Engineer: This flavodoxin from Roseobacteraceae presents greasy helical side chains and exposed tryptophans beside arginine-rich loops. How does a 63-residue minibinder cover the grease and accommodate the charge?

The target: MRPVILAYSFTGNNRLLAETLASKLGCPLVDVVPRAKRWPISIAIDLMLRRFPRIRPVDLPGHDHLLVIAPLWNRWIAHPMRAALRALGAEIGPYSFISLSGGVRPGQIEFVDEQLEQLTGQPPRNHWALYVEKLVPEDIRGTPKVSAYKVSPHELERYPEIGEIVGWAQAQP

The starting binder: QELTEEEKEYIKEIKAEYFEFAYSGDYSPDSDDDFDPYDPEFLERFLRFMLEMRRQGDGFYFV

Backbone model:
Amino acid sequence: MRPVILAYSFTGNNRLLAETLASKLGCPLVDVVPRAKRWPISIAIDLMLRRFPRIRPVDLPGHDHLLVIAPLWNRWIAHPMRAALRALGAEIGPYSFISLSGGVRPGQIEFVDEQLEQLTGQPPRNHWALYVEKLVPEDIRGTPKVSAYKVSPHELERYPEIGEIVGWAQAQP
Amino acid sequence: QELTEEEKEYIKEIKAEYFEFAYSGDYSPDSDDDFDPYDPEFLERFLRFMLEMRRQGDGFYFV
Repeated sequence: MRPVILAYSFTGNNRLLAETLASKLGCPLVDVVPRAKRWPISIAIDLMLRRFPRIRPVDLPGHDHLLVIAPLWNRWIAHPMRAALRALGAEIGPYSFISLSGGVRPGQIEFVDEQLEQLTGQPPRNHWALYVEKLVPEDIRGTPKVSAYKVSPHELERYPEIGEIVGWAQAQP
Repeated sequence: QELTEEEKEYIKEIKAEYFEFAYSGDYSPDSDDDFDPYDPEFLERFLRFMLEMRRQGDGFYFV
């Protein structure tokens, strides 16, 4: 398998996830780059207006599987990644979706899969959801402090999903 | 209609952040939208949106 990672990160946690997987798989990592700096206010404005930010063109090296990595904002795939997925559309090919987000929300996996299919015309081959709340003390779960939490490389290795993703990718012909 | 004291403080904080964003110019200058951060009606719409989200208990957790 010749994967490529396409990633977006706002606070850095999904960047660490993307870099870790790229290193373990020995594959290229491509960033989704918004044209303007993103602020919490600009994200909220985009939510109100139901719009996508403008992004730099996505240019992917040759691959046979795309690993899409992004956070979820209120169950929505982060807007810059949604813009990238819309731009790829049906030309995305076989792909998997991986997220590191705050916490489990009812129906979130299904809702994200619907977004992915709406944007690309096909379901992901795999969907792995990682949650910051599985790492943090119970007293900060469900609070804004989860947004400020910085996952360390050591903590990231604790997710069983890391081994599952690498194992799956390495088992493919 | 009537804001609690907590909601008044929240709106004050959001307005401050909003104008810092507007002054920065970090919104997309290439946008096709009618977005004008200095339009008083746009600001009012935005503040109502943020207040409604807060009242519903929706947190924006930008991880």

Analyst: Every structure and outcome here is computed, not measured. Mutated residues are the binder's, and the partners they touch are the target's.

Engineer: The first step combines F35M, F49M and F62L. Phe35 touches Ile45, Phe49 meets Leu47 and Met48, and Phe62 sits against Phe10, Pro40, Ile43 and Trp73. Is this a downgrade?

Analyst: Yes, a large predicted downgrade, with no reliable pose. Removing three aromatic rings together may cost too much packing.

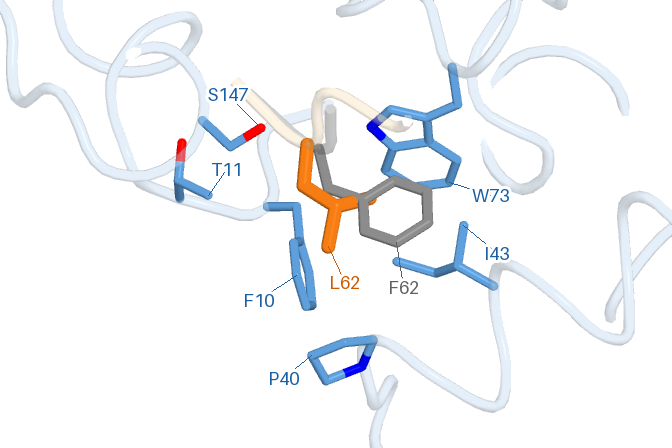
F62L among Phe10, Pro40, Ile43 and Trp73, with the old side chain gray, the new one orange and target residues blue. The close-ups each come from a single predicted structure, whose polar contacts are dashed; the text follows the consensus of the predictions, so the two can differ.

Engineer: Next are Y18S, D33G and F46M. Tyr18 grazes Ile41 and Ile45, Asp33 pairs with Arg51, and Phe46, in helix 2, covers Ile41, Ala44, Ile45 and Met48. What would you anticipate?

Analyst: A predicted decline. Ser18 grazes only Ile41, Gly33 loses the salt bridge, and Met46 keeps just Ile41 and Met48. Either thinner packing or the lost charge could explain it.

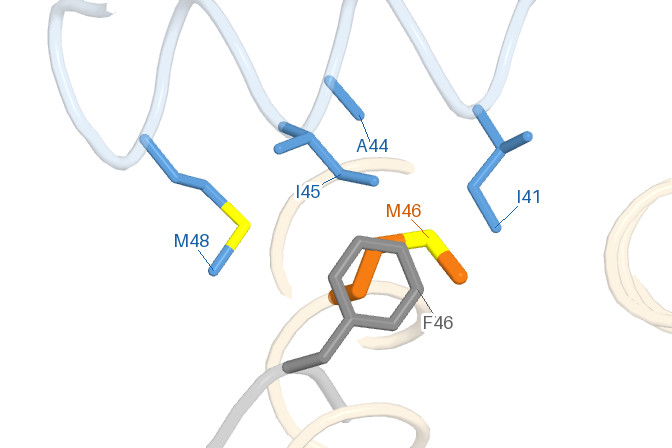
F46M beside Ile41, Ala44, Ile45 and Met48.

Engineer: Imagine F21N, F35L and F49I. Phe21, in helix 1, lies against Trp39, Ile41, Ser42 and Ile45, while the other two cover Ile45, Leu47 and Met48. How would affinity compare?

Analyst: Much lower, as modelled, with no dependable placement. Polar asparagine seems ill-suited to that greasy patch, though its effect isn't isolated.

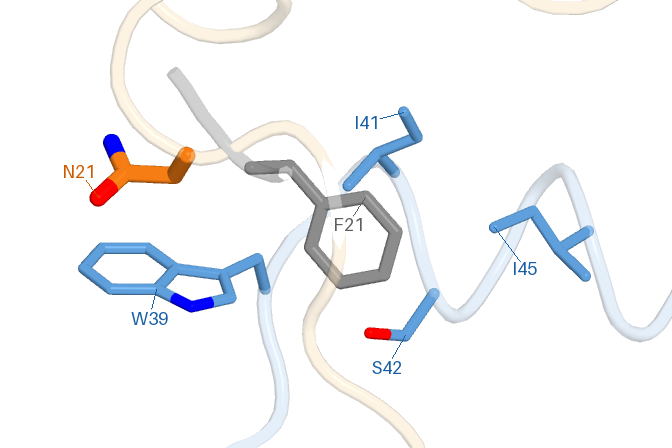
F21N beside Trp39, Ile41, Ser42 and Ile45.

Engineer: Do Y18W and Y61F hurt binding? Tyr18 has only glancing contacts, while Tyr61 hydrogen-bonds to the Gly142 backbone and rests on Thr143 and Pro144.

Analyst: Yes, they are predicted to hurt. Trp18 settles onto Ile41 and Ile45, but binder Phe21 loses Ile45, and Phe61 retains only Pro144. The missing hydroxyl may matter, or tryptophan may crowd its neighbor.

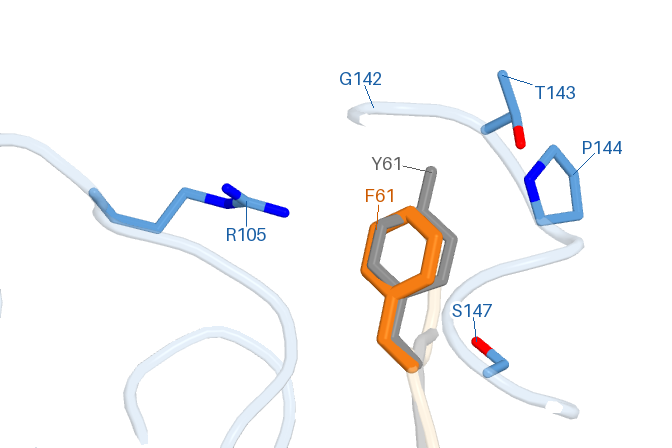
Y61F near Gly142, Thr143 and Pro144.

Engineer: Take Y18A, S24T, D26Y and F60I. Ser24 touches Trp39; Asp26 hydrogen-bonds to it and meets Lys37. Tyr18 skims the isoleucines, and Phe60 skims Leu47 and Ser147. Is affinity lost or gained?

Analyst: The prediction is a heavy loss, without a credible pose. Disturbing the polar contacts around Trp39 is one possible cause.

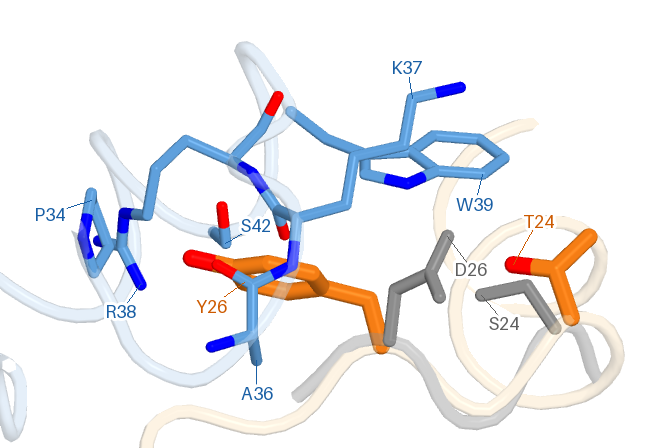
D26Y and S24T near Lys37 and Trp39, laid onto the earlier design's pose.

Engineer: Now I14T, F21Y, F62L and V63F. Ile14 brushes Ile41, Phe21 covers the Trp39 patch, Phe62 adjoins Trp73, and terminal Val63 touches Asn13 and Ser101. Should this count as a downgrade?

Analyst: No, a predicted upgrade, and all four enter the current lead. Thr14, Tyr21 and Leu62 keep the same packing partners, although the backbone hydrogen bond from position 62 to Ser147 goes. Phe63 additionally reaches Leu100, Val132 and Val146, so filling that hydrophobic space plausibly helps. F62L alone now seems unlikely to explain the first step.

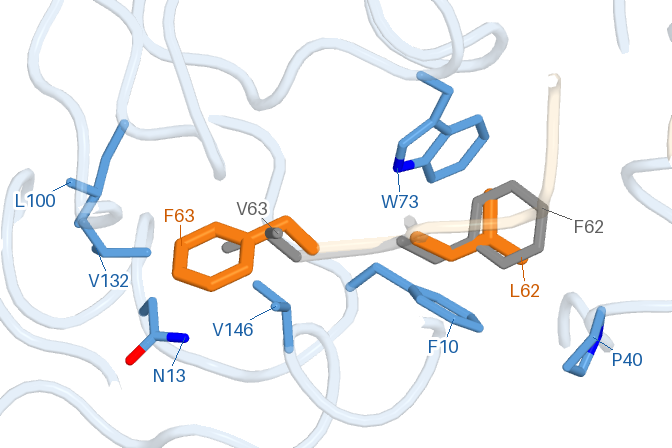
V63F and F62L among Phe10, Trp73, Leu100, Val132 and Val146.

Engineer: What would you expect from D30V and F60E? In the current lead, loop residue Asp30 makes a backbone hydrogen bond with Arg54, and Phe60 contacts Ala44 and Leu47.

Analyst: A steep computed decline, with no trustworthy pose. Valine removes an acid from an arginine-rich neighborhood, and glutamate puts one beside nonpolar residues. Either might be responsible.

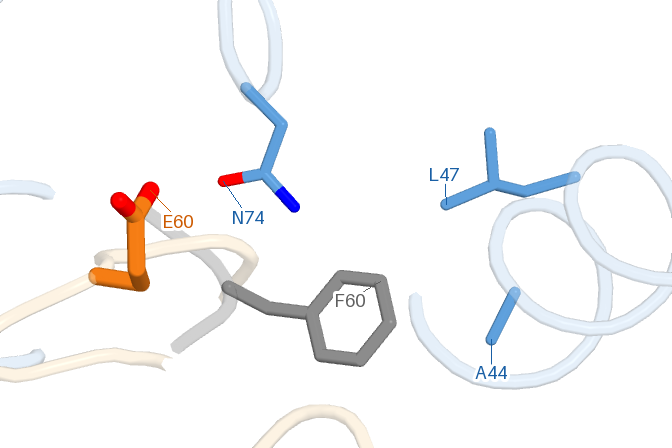
F60E near Ala44, Leu47 and Asn74, laid onto the earlier design's pose.

Engineer: Picture P29G with F35L. Both are loop positions: Pro29 has no lasting contact, and Phe35 lies on Ile45, Leu49 and Arg51. How does affinity compare?

Analyst: It is predicted to be higher, and both are kept. Gly29 grazes Arg35 and Arg54, and Leu35 only skims Ile45 and Arg51. However, binder Asp30 gains salt bridges to Arg38 and Arg51. Perhaps a more flexible, less bulky loop lets that acid reach them.

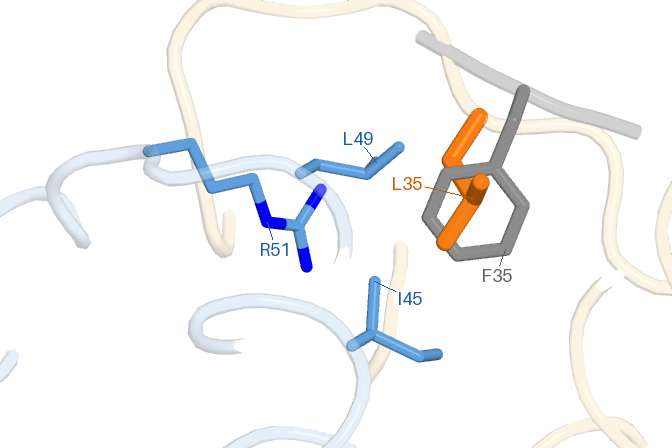
F35L beside Ile45, Leu49 and Arg51.

Engineer: Do Y10F, S28K and P37V harm binding? None of the old residues touches the target consistently.

Analyst: No, they help in the prediction, and join the current lead. Lys28 just brushes Ala36, Phe10 and Val37 in the binder stay clear, and binder Asp30 nears the like-charged Asp46. These contacts don't explain the gain.

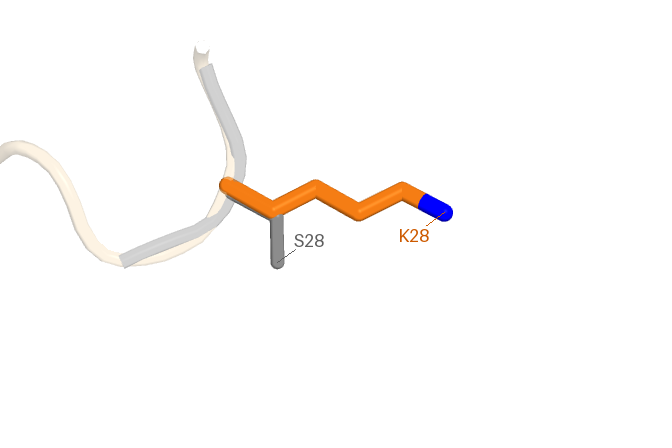
S28K, with no target residue close enough to be drawn.

Engineer: Do Y21S and R45Y lose or gain affinity? Tyr21 covers Trp39, Ile41 and Ser42, and Arg45, in helix 2, leans on Met48.

Analyst: They are expected to lose a great deal, and no convincing pose emerges. As with asparagine earlier, a small polar residue at 21 probably leaves the patch uncovered, though R45Y could contribute.

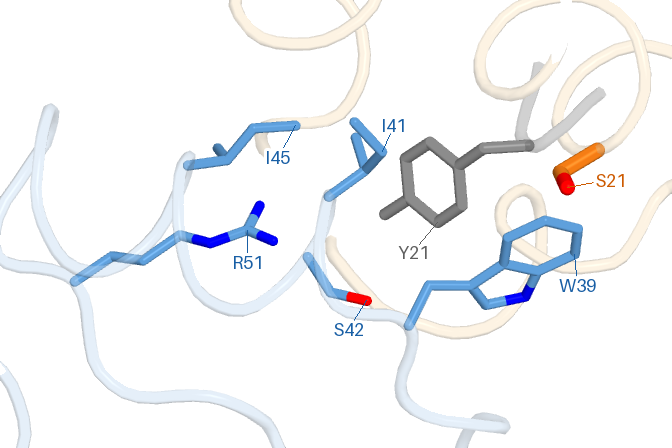
Y21S near Trp39, Ile41 and Ser42, laid onto the earlier design's pose.

Engineer: Consider E17Q, E20A, D30L and F60K. Glu17 touches Ile41, Glu20 touches Trp39, Asp30 bridges Arg38 and Arg51, and Phe60 rests on Leu47. A downgrade?

Analyst: Yes, a severe one, as computed. Gln17 and Ala20 keep their partners, and Lys60 shifts to Gly142. Leu30 retains the backbone bond to Arg54 but forms no salt bridges. Shedding acids against this basic surface is the likely cost.

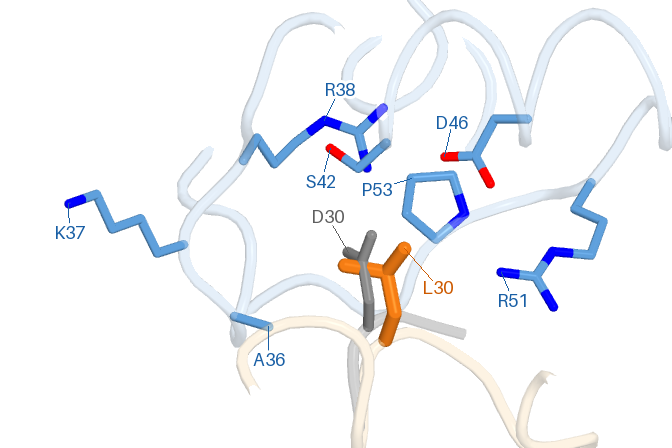
D30L near Arg38, Asp46 and Arg51.

Engineer: What do you anticipate for E17N, F49L, L62E and F63M? Glu17 meets Ile41, and Phe49 meets Leu47 and Met48. Leu62 nestles against Pro40, Ile43 and Trp73, and Phe63 against Asn13, Leu100, Ser101 and Val132.

Analyst: A large predicted decline. Asn17 loosens, Leu49 trades Leu47 for Ala44, and Glu62 makes only fleeting contacts. Met63 moves toward Ile43 and Trp73, abandoning the space by Leu100. The tail's hydrophobic site seems to resist a carboxylate.

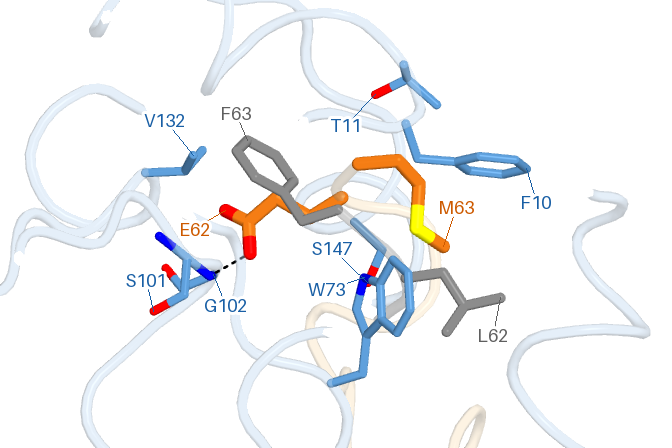
F63M and L62E near Phe10, Trp73, Ser101 and Val132.

Engineer: Suppose the only mutations are I11L and F60K. Ile11 has no regular partner, and Phe60 touches Leu47. How would affinity compare?

Analyst: Predicted affinity is roughly unchanged, so neither is kept. Leu11 stays clear, Lys60 hydrogen-bonds to the Gly142 backbone, and binder Met53 picks up Leu47. The ring at 60 appears dispensable, which shifts suspicion onto the mutations that accompanied F60K earlier.

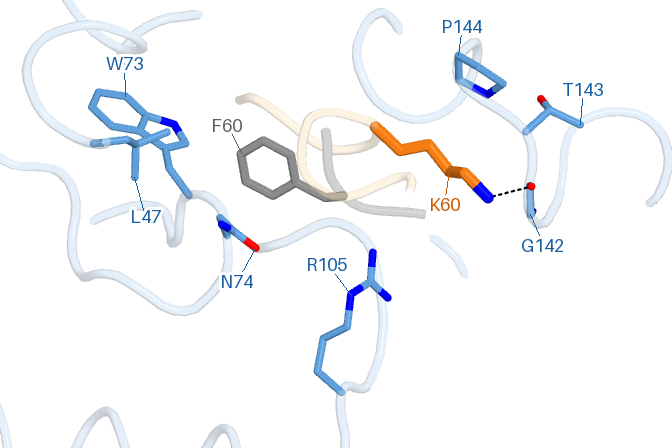
F60K near Leu47, Asn74 and Gly142.

Engineer: Does adding F42V and D58A to F60K hurt? Phe42, in helix 2, spans Ile45, Met48 and Leu49, Asp58 pairs with Arg105, and Phe60 meets Leu47.

Analyst: Yes, modelled binding suffers. None of the replacements holds a stable contact. The Arg105 bridge also vanished in the previous step without net cost, so losing Phe42 is the stronger suspect.

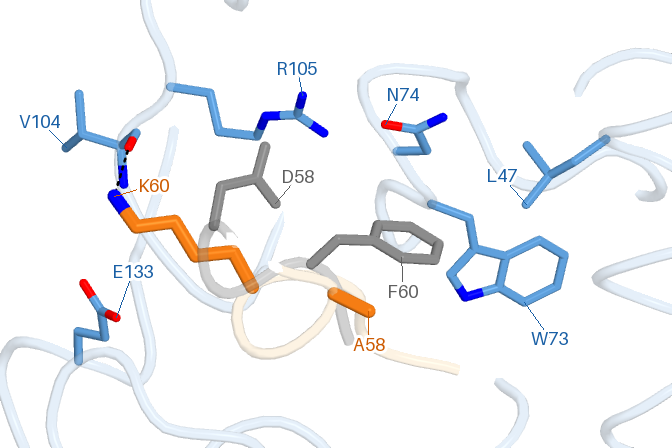
F60K and D58A near Leu47, Asn74 and Arg105.

Engineer: With E20P, F60Y and L62Q, is affinity lost or gained? Glu20 lies on Trp39, Phe60 on Leu47, and Leu62 on Pro40, Ile43 and Trp73.

Analyst: Much is predicted to be lost, and the pose is uncertain. Proline may disrupt helix 1, and glutamine again puts polarity at 62.

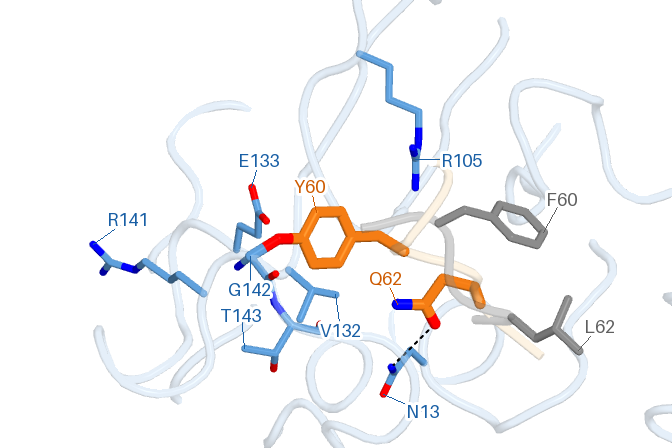
L62Q and F60Y near Arg105, Val132 and Gly142.

Engineer: Are Q56S and F60K a downgrade? Gln56, in helix 2, has no persistent contact, while Phe60 touches Leu47.

Analyst: No, essentially a lateral move in the prediction, so the current lead stands. Ser56 stays clear, and Lys60 makes a backbone hydrogen bond to Ser147. Both positions seem to have some latitude.

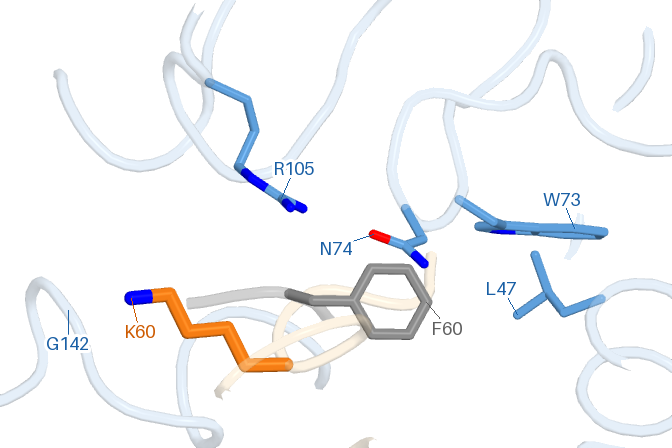
F60K near Leu47, Trp73 and Gly142.

Engineer: Which design comes out best overall?

Analyst: The one carrying Y10F, I14T, F21Y, S28K, P29G, F35L, P37V, F62L and V63F. Its modelled interface is confident, and it is predicted to bind far better than the start.

Its sequence: QELTEEEKEFIKETKAEYFEYAYSGDYKGDSDDDLDVYDPEFLERFLRFMLEMRRQGDGFYLF

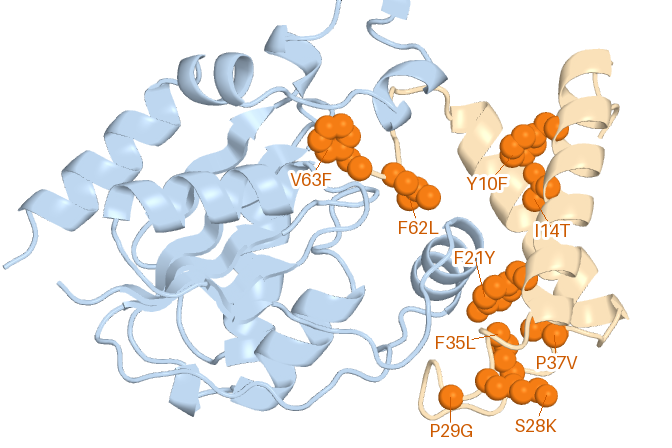
The whole final complex, with the target pale blue, the binder pale orange and side chains that differ from the start as orange spheres.

Engineer: So what does this target want?

Analyst: The predictions favor an aromatic residue at binder position 21 over Trp39 and Ile41, and phenylalanines at 42, 46 and 49 along the target helix from Ile41 to Leu49. They favor acids in the binder's middle loop, especially Asp30 facing Arg38 and Arg51, with Asp26 bonded to Trp39. In the tail, they prefer Tyr61 bonded to the Gly142 backbone, leucine or phenylalanine at 62 against Trp73, and a large hydrophobe at 63 reaching Leu100 and Val132. Position 35 accepts leucine, and 60 accepts lysine.

They disfavor small polar residues at 21, polar ones at 62, a greasy replacement for Asp30 and smaller side chains on the contact face of helix 2. Since the mutations came in groups, each single-position preference remains an inference.